# Reading a minibinder's interface with a MarR regulator

The starting design is a 73-residue minibinder that lays two helices against a helical surface of its target, a MarR-family DNA-binding transcriptional regulator from Bacteroidota. The target sequence may represent just one domain. Every structure and outcome here is computed, and none is measured.

Target: MQPSATEDFSELGRELSDATILMHEAIARSAGLTGVDHKYLSLILRQGPLTAGELSNHTGLTTGAVTAMIDRLEAQQLVSREFDKTDRRKVLIVANKAKAKKLFERSNQRLKTEVEKLISTYSKKDVQLIAGYLRASVGIMKAFTNELNNNAK

Starting design: GDDDDDGGMSFADFMQDMMDELEDLMDALEEALERAEENGGDDDDDDDEIMDLLTQIFFKMNAAMFYMMSMMA

Co-folded model of the target and the binder:
């Protein structure tokens, strides 16, 4: 069912991207976070424990901006500062994985239910076609990203 | 080792990691689909695995899109 011309595919991609951004920001706000804080909590969850200096290096934010972000996340008990026992000047930022999981659990479960409902409307043959498209799309994005990074100074 | 020359390196590393995980999920999905086909397509455990993988792919793709678009704004 096409409501307009065949170029609707490009517009659908833009609409999906817009919806994705808005949804993630809304999920973050429901948890009392900005989208930026949520993004960097995700970084700490995946690559932590990290120092503030390592976070500044990974994010490009100044050390002061990183400290303010850590303070906000710590106030919500999503991260903690832990001292390295062998070097007390070294402070590690450690994500509270259990608290983060619980914080987003309701939103994630509600979304998962709707996604499963959608997926159940497709045959395994259709799933193979969709998966093929997604894999090819990821490949294009990775190749283009590498090209742009090699051309960046 | 990725610290030497540009301010986008931590973002690029994060995105690459997310894309690598997505590819791993797609590999697992392809294997699960092959197993389901070999089993005649009538195994509830195969169907549950495929559903779980597709759901994970949806969430990972959505997260990757969010980070990519929010940094390119």
């Amino acid at each position: 069912m096409q409501p307009s011309a065949t170029e609707d595919f490009s517009e659908l991609g833009r609409e999906l991207s817009d919806a994705t951004i808005l949804m993630h920001e809304a999920i973050a706000r429901s948890a009392g976070l900005t989208g930026v804080d949520h993004k960097y909590l995700s970084l700490i969850l995946r690559q932590g424990p990290l120092t503030a200096g390592e976070l500044s290096n990974h994010t490009g934010l100044t050390t002061g901006a990183v400290t303010a972000m850590i303070d906000r996340l710590e106030a919500q008990q999503l991260v903690s500062r832990e001292f390295d026992k062998t070097d007390r000047r070294k402070v590690l930022i450690v994500a509270n994985k259990a608290k983060a999981k619980k914080l987003f659990e309701r939103s994630n479960q509600r979304l998962k239910t709707e996604v499963e409902k959608l997926i159940s409307t497709y045959s395994k043959k259709d799933v193979q076609l969709i998966a093929g498209y997604l894999r090819a799309s990821v490949g294009i994005m990775k190749a283009f990203t590498n090209e742009l990074n090699n051309n960046a100074k | 080792g990725d610290d030497d020359d540009d301010g986008g390196m931590s973002f690029a590393d994060f995105m690459q990691d997310m894309m690598d995980e997505l590819e791993d999920l797609m590999d697992a999905l392809e294997e699960a689909l092959e197993r389901a086909e070999e089993n005649g397509g009538d195994d509830d455990d195969d169907d549950d695995e495929i559903m779980d993988l597709l759901t994970q792919i949806f969430f990972k793709m959505n997260a990757a899109m969010f980070y990519m678009m929010s940094m390119m704004a």

Binder helix 1 pairs acidic side chains with the target's R46, R135 and K142, while its nonpolar residues cover target L134 and V138. Helix 2 runs from target K124 past V115 and L111 to T20, H24 and K39. Each trial makes replacements in the incumbent, the best design so far, and is compared with it.

## Helix 2 and its neighbours

Q: What happens with A36->E/N62->Y/M71->Q, which touches both helices?

A: It ranks far worse, and no reliable pose emerges. In the incumbent, binder A36 rests on target K124, M71 on target K39, and N62 hydrogen-bonds to target T20 and H24. Tyrosine may be too bulky for that polar spot, but the three replacements cannot be judged separately.

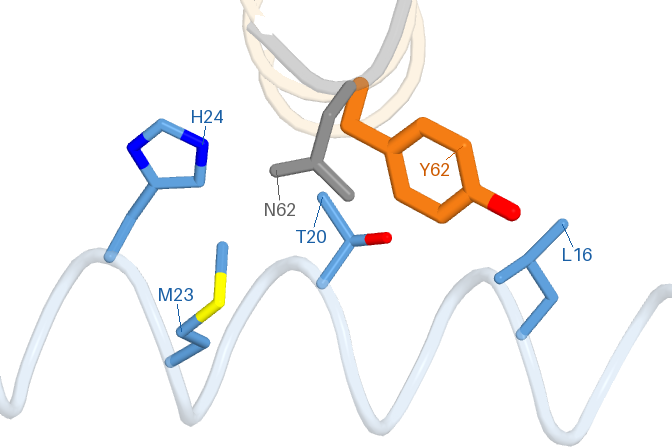
N62->Y, overlaid on the earlier design's pose near target T20 and H24, with the old side chain gray, the new one orange and target residues blue. Dashes in these pictures mark polar contacts in a single prediction; the text follows the consensus of the predictions, so the two can differ.

Q: What about Y67->W, late in helix 2?

A: This ranks better and becomes the incumbent. The tyrosine's hydrogen bond to target S42 gives way to tryptophan packing against target K39 and L43, and binder M9 picks up target H58. Covering a leucine and a lysine's hydrocarbon stem with a broad ring seems worth more than the hydrogen bond.

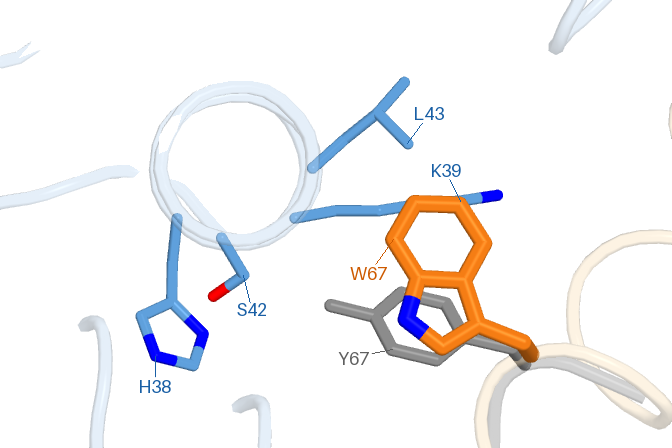
Y67->W beside target K39, S42 and L43.

Q: How does F59->L fare, midway along helix 2?

A: It ranks worse. Phenylalanine lies against target L111 and K112, whereas leucine reaches only L111. Binder T55 and N62 gain some packing, but apparently too little to make up for the ring.

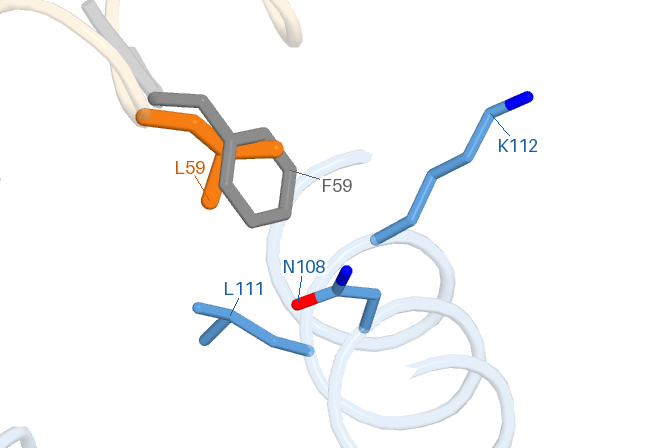
F59->L with target N108, L111 and K112.

## Positions along both helices

Q: Where does F14->H/K60->Q/N62->Q land?

A: The trio ranks worse. Binder K60 no longer sets a like charge beside target R46, which should help. However, H14 gives up phenylalanine's packing on target L43 and hydrogen-bonds to Q47, while Q62 keeps the bond to target T20 but loses H24. Binder M9 and M65 also shed contacts, so any benefit may be masked.

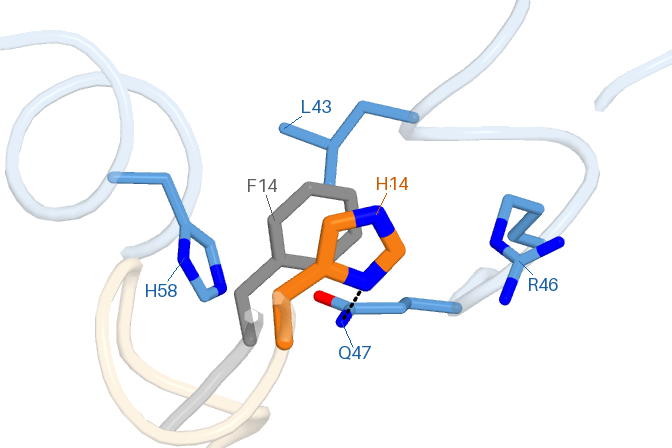
F14->H among target L43, R46, Q47 and H58.

Q: Does L29->S, in helix 1, make a difference?

A: Yes, it ranks worse. Leucine only grazes target V127 and A131, and serine makes no lasting contact. Even light nonpolar cover may matter here, or leucine may support the binder's own helices.

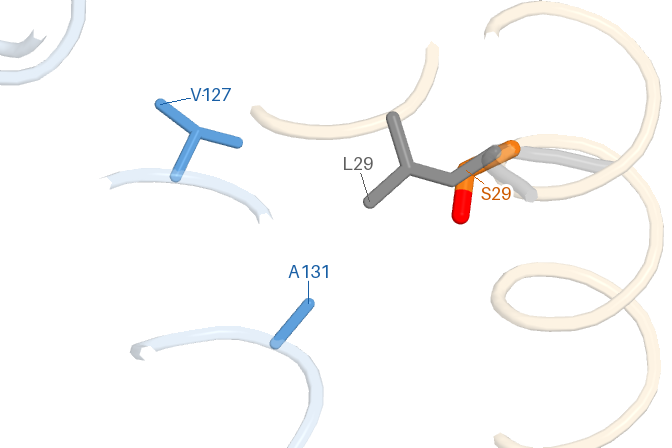
L29->S opposite target V127 and A131.

Q: What follows from E23->M/F58->V/M71->L?

A: The design ranks far worse and cannot be placed confidently. Methionine cannot form binder E23's salt bridge to target K142, and valine is much smaller than the F58 ring that sits on target V115. Either loss could matter, while M71 was only brushing the target.

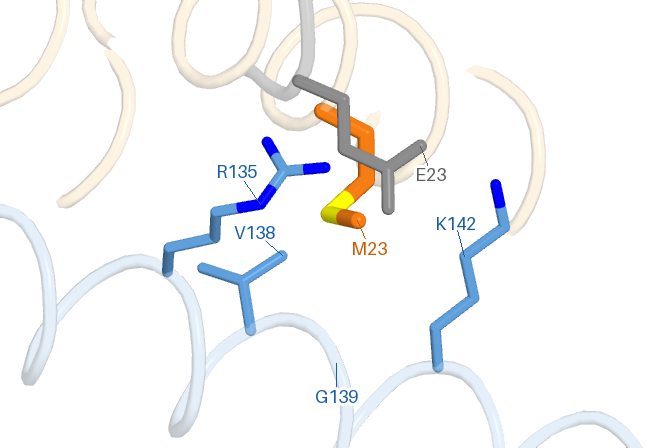
E23->M near target R135, V138 and K142.

Q: And D17->L/E23->S/I57->L?

A: This also ranks far worse. Binder S23 still hydrogen-bonds to target K142, but the charge pairing and the packing on V138 are gone. L17 stays marginal near target Q47, and L57 settles onto target L134. Position 23 is the likeliest culprit, though it is not isolated.

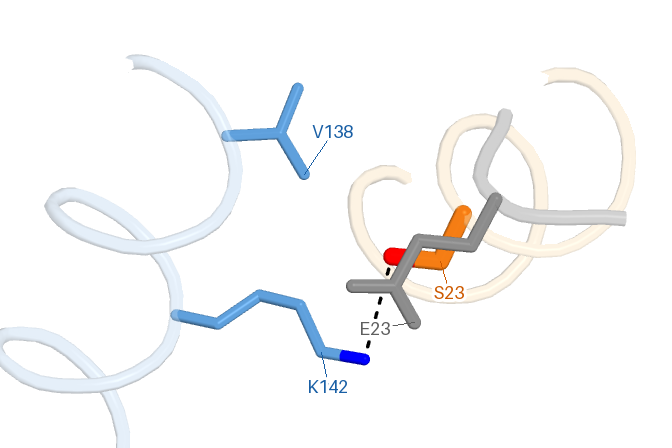
E23->S with target V138 and K142.

Q: How about M9->R/E23->Y/E30->I, in the opening loop and helix 1?

A: It ranks worse. Binder R9 hydrogen-bonds to target Q47 and H58 where methionine packed. Y23 retains target V138, and I30 lies against target A131 and R135, but the salt bridges to K142 and R135 disappear. Added nonpolar contact seems a poor trade for those charge pairs.

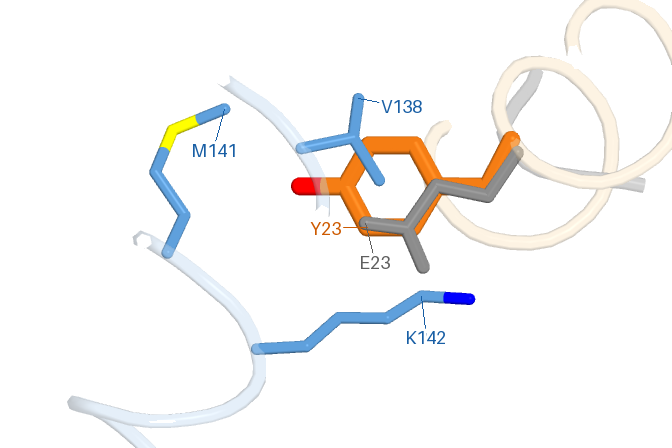
E23->Y beside target V138, M141 and K142.

Q: What does L29->I/E30->N/S70->N do?

A: It ranks far worse, with no trustworthy pose. It removes binder E30's charge opposite target R135, alters the S70 side chain at a hydrogen bond to target K39, and puts a less helix-friendly residue at 29. Their shares of the damage are unknown.

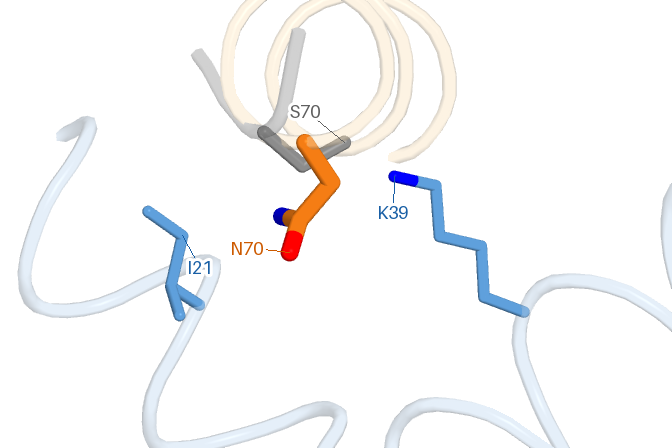
S70->N near target I21 and K39.

## The aromatic face of helix 2

Q: What comes of W67->K?

A: The variant ranks far worse, and its placement becomes uncertain. Lysine removes the ring that covers target K39 and L43 and brings positive charge near target K39 and R46. Lost packing and repulsion plausibly act together.

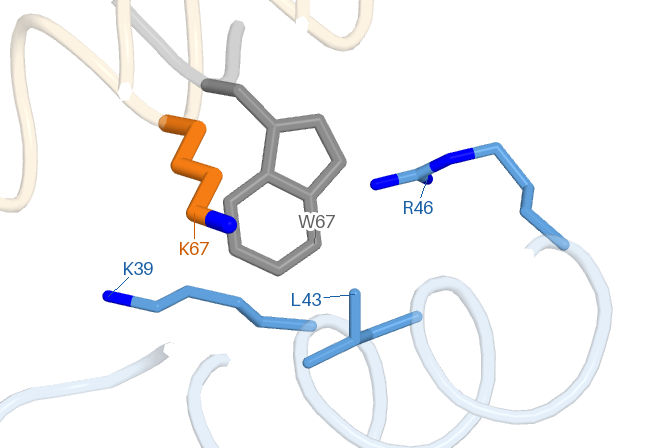
W67->K with target K39, L43 and R46.

Q: What comes of F58->W?

A: This one ranks better and is carried forward. Phenylalanine touches target V115, and tryptophan spans both V115 and L111. The larger ring appears to fill spare room on this hydrophobic patch.

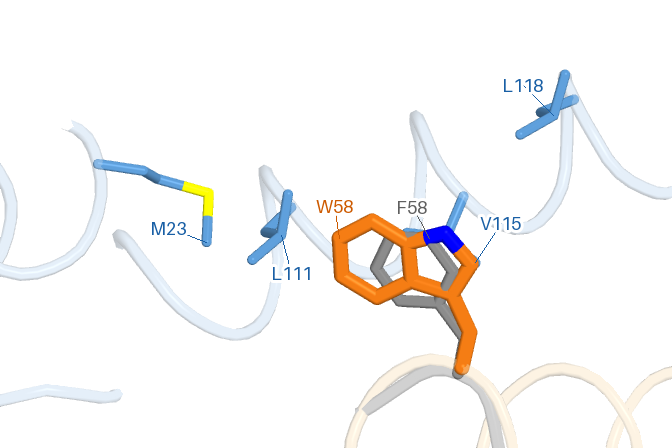
F58->W among target M23, L111, V115 and L118.

Q: How does D17->E/E21->Q/F59->Y compare?

A: It ranks far worse. Binder D17 and E21 both pair with target R46 in the incumbent, but E17 turns to target Q47 and Q21 finds no steady partner. Y59 gains hydrogen bonds to the target backbone at N108 and K112 while losing V115. Leaving R46 without these acids may be the main cost.

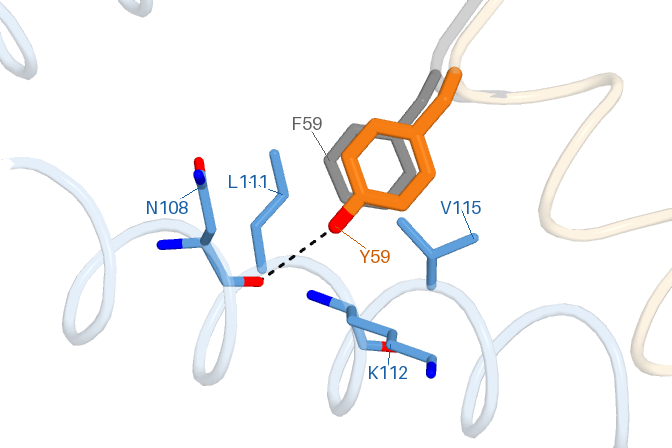
F59->Y with target N108, L111, K112 and V115.

## Helix 1 and the middle of helix 2

Q: Where does M26->Q leave the design?

A: It ranks worse. Methionine packs against target L134 and R135. Glutamine keeps R135 but swaps the L134 packing for a hydrogen bond to that residue's backbone, suggesting that this site prefers a nonpolar side chain.

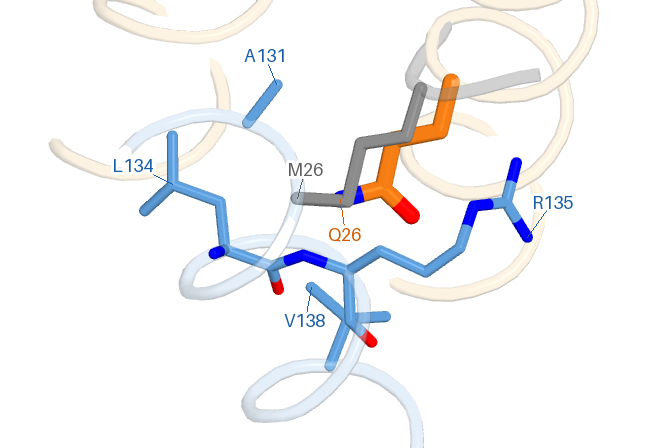
M26->Q near target A131, L134, R135 and V138.

Q: And F14->M?

A: The two rank about level, so the incumbent stays. Methionine loses target L43 but still lies along R46 and Q47. A ring is apparently not essential here.

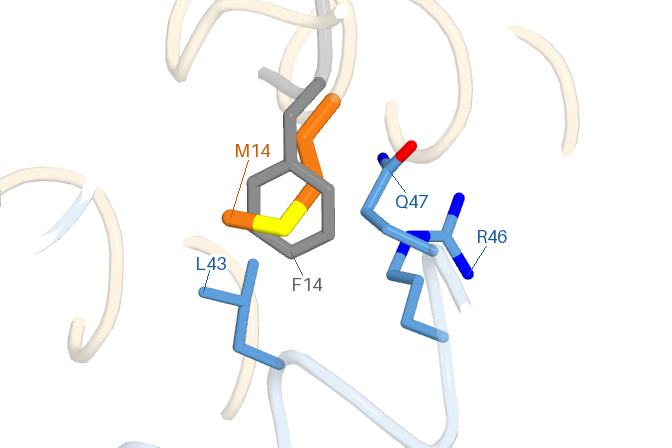
F14->M beside target L43, R46 and Q47.

Q: Does M18->A change anything?

A: It ranks worse, although methionine makes only glancing contact with target R46. With alanine, that contact vanishes, binder E21 loses its salt bridge to R46, and binder W67 shifts from target K39 toward R46. M18 may help hold this neighbourhood in place.

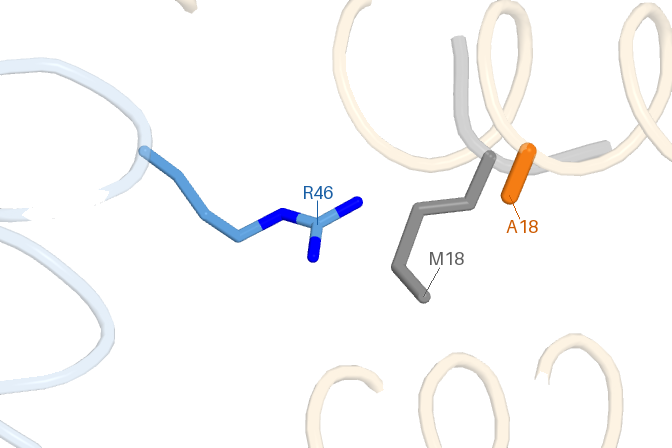
M18->A opposite target R46.

Q: What does F59->W bring?

A: It ranks worse. Tryptophan keeps target L111 and reaches N108, but abandons K112 and V115. Since the smaller leucine also lost ground, fit probably matters more than size at this position.

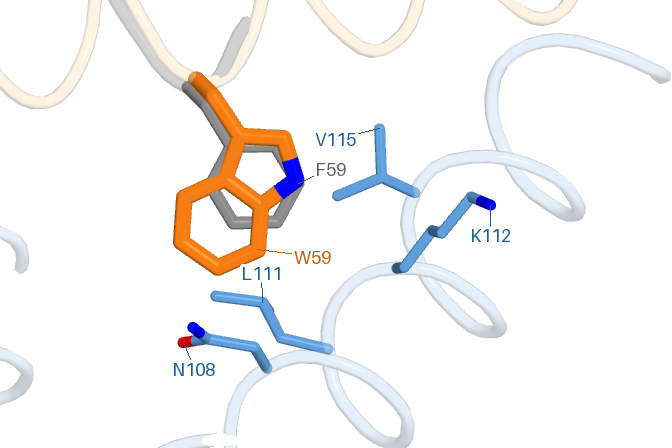
F59->W with target N108, L111, K112 and V115.

Q: What is the result of M26->L/T55->V/M69->H?

A: The combination ranks better, and all three replacements enter the incumbent. Binder L26 adds target A131 to its packing on L134 and R135, though a backbone hydrogen bond goes. V55 rests on target K112 as threonine did, and H69 keeps target I21 but loses S17. Leucine fits the nonpolar preference inferred at 26, yet no single replacement can claim the gain.

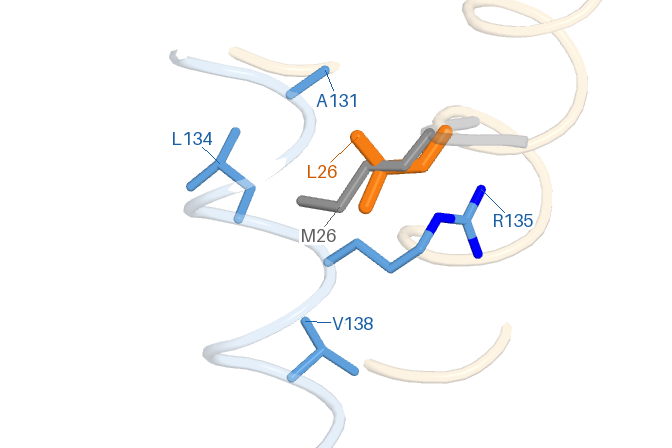
M26->L among target A131, L134, R135 and V138.

Q: How does Q16->E, in helix 1, turn out?

A: The ranking is essentially unchanged, and Q16 stays. Glutamine only skims target K142, and glutamate forms no stable contact. A nearby opposite charge seems to offer little unless the pair actually forms.

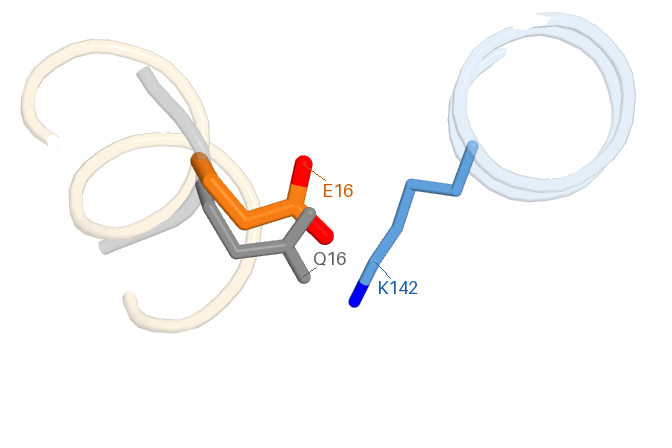
Q16->E near target K142.

## The whole interface

The best design overall carries M26->L/T55->V/F58->W/Y67->W/M69->H. It ranks far better than the start, and its interface is predicted with confidence.

Final design: GDDDDDGGMSFADFMQDMMDELEDLLDALEEALERAEENGGDDDDDDDEIMDLLVQIWFKMNAAMFWMHSMMA

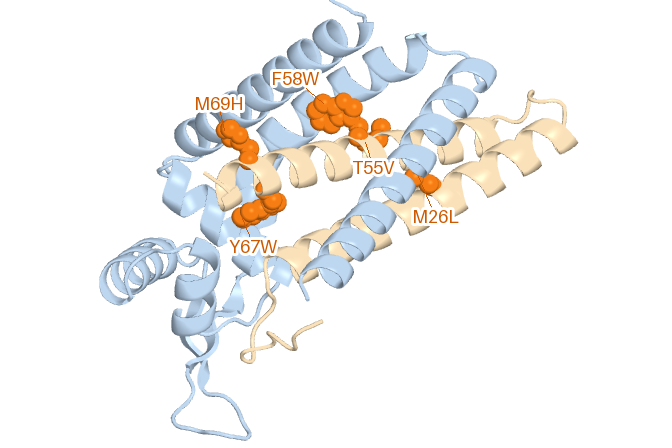
The final complex, with the target pale blue, the binder pale orange and the side chains that differ from the start as orange spheres.

The predictions favor tryptophan at binder 58, over target L111 and V115, and at 67, against target K39 and L43, with phenylalanine retained at 59. They favor nonpolar side chains at binder 18, 26 and 29, while 14 accepts phenylalanine or methionine.

Around this packing, the modelled interface pairs binder E21 with target R46, D20 and E23 with K142, D27 and E30 with R135, and D47 with K124. Binder N62 supplies hydrogen bonds to target T20 and H24. Every trial replacing E21, E23, E30 or N62 ranks worse, though always alongside other replacements, so the case for keeping each is indirect.

The predictions argue against lysine at 67, leucine or tryptophan at 59, glutamine at 26, and shrinking 18 or 29, even where the existing contact looks slight.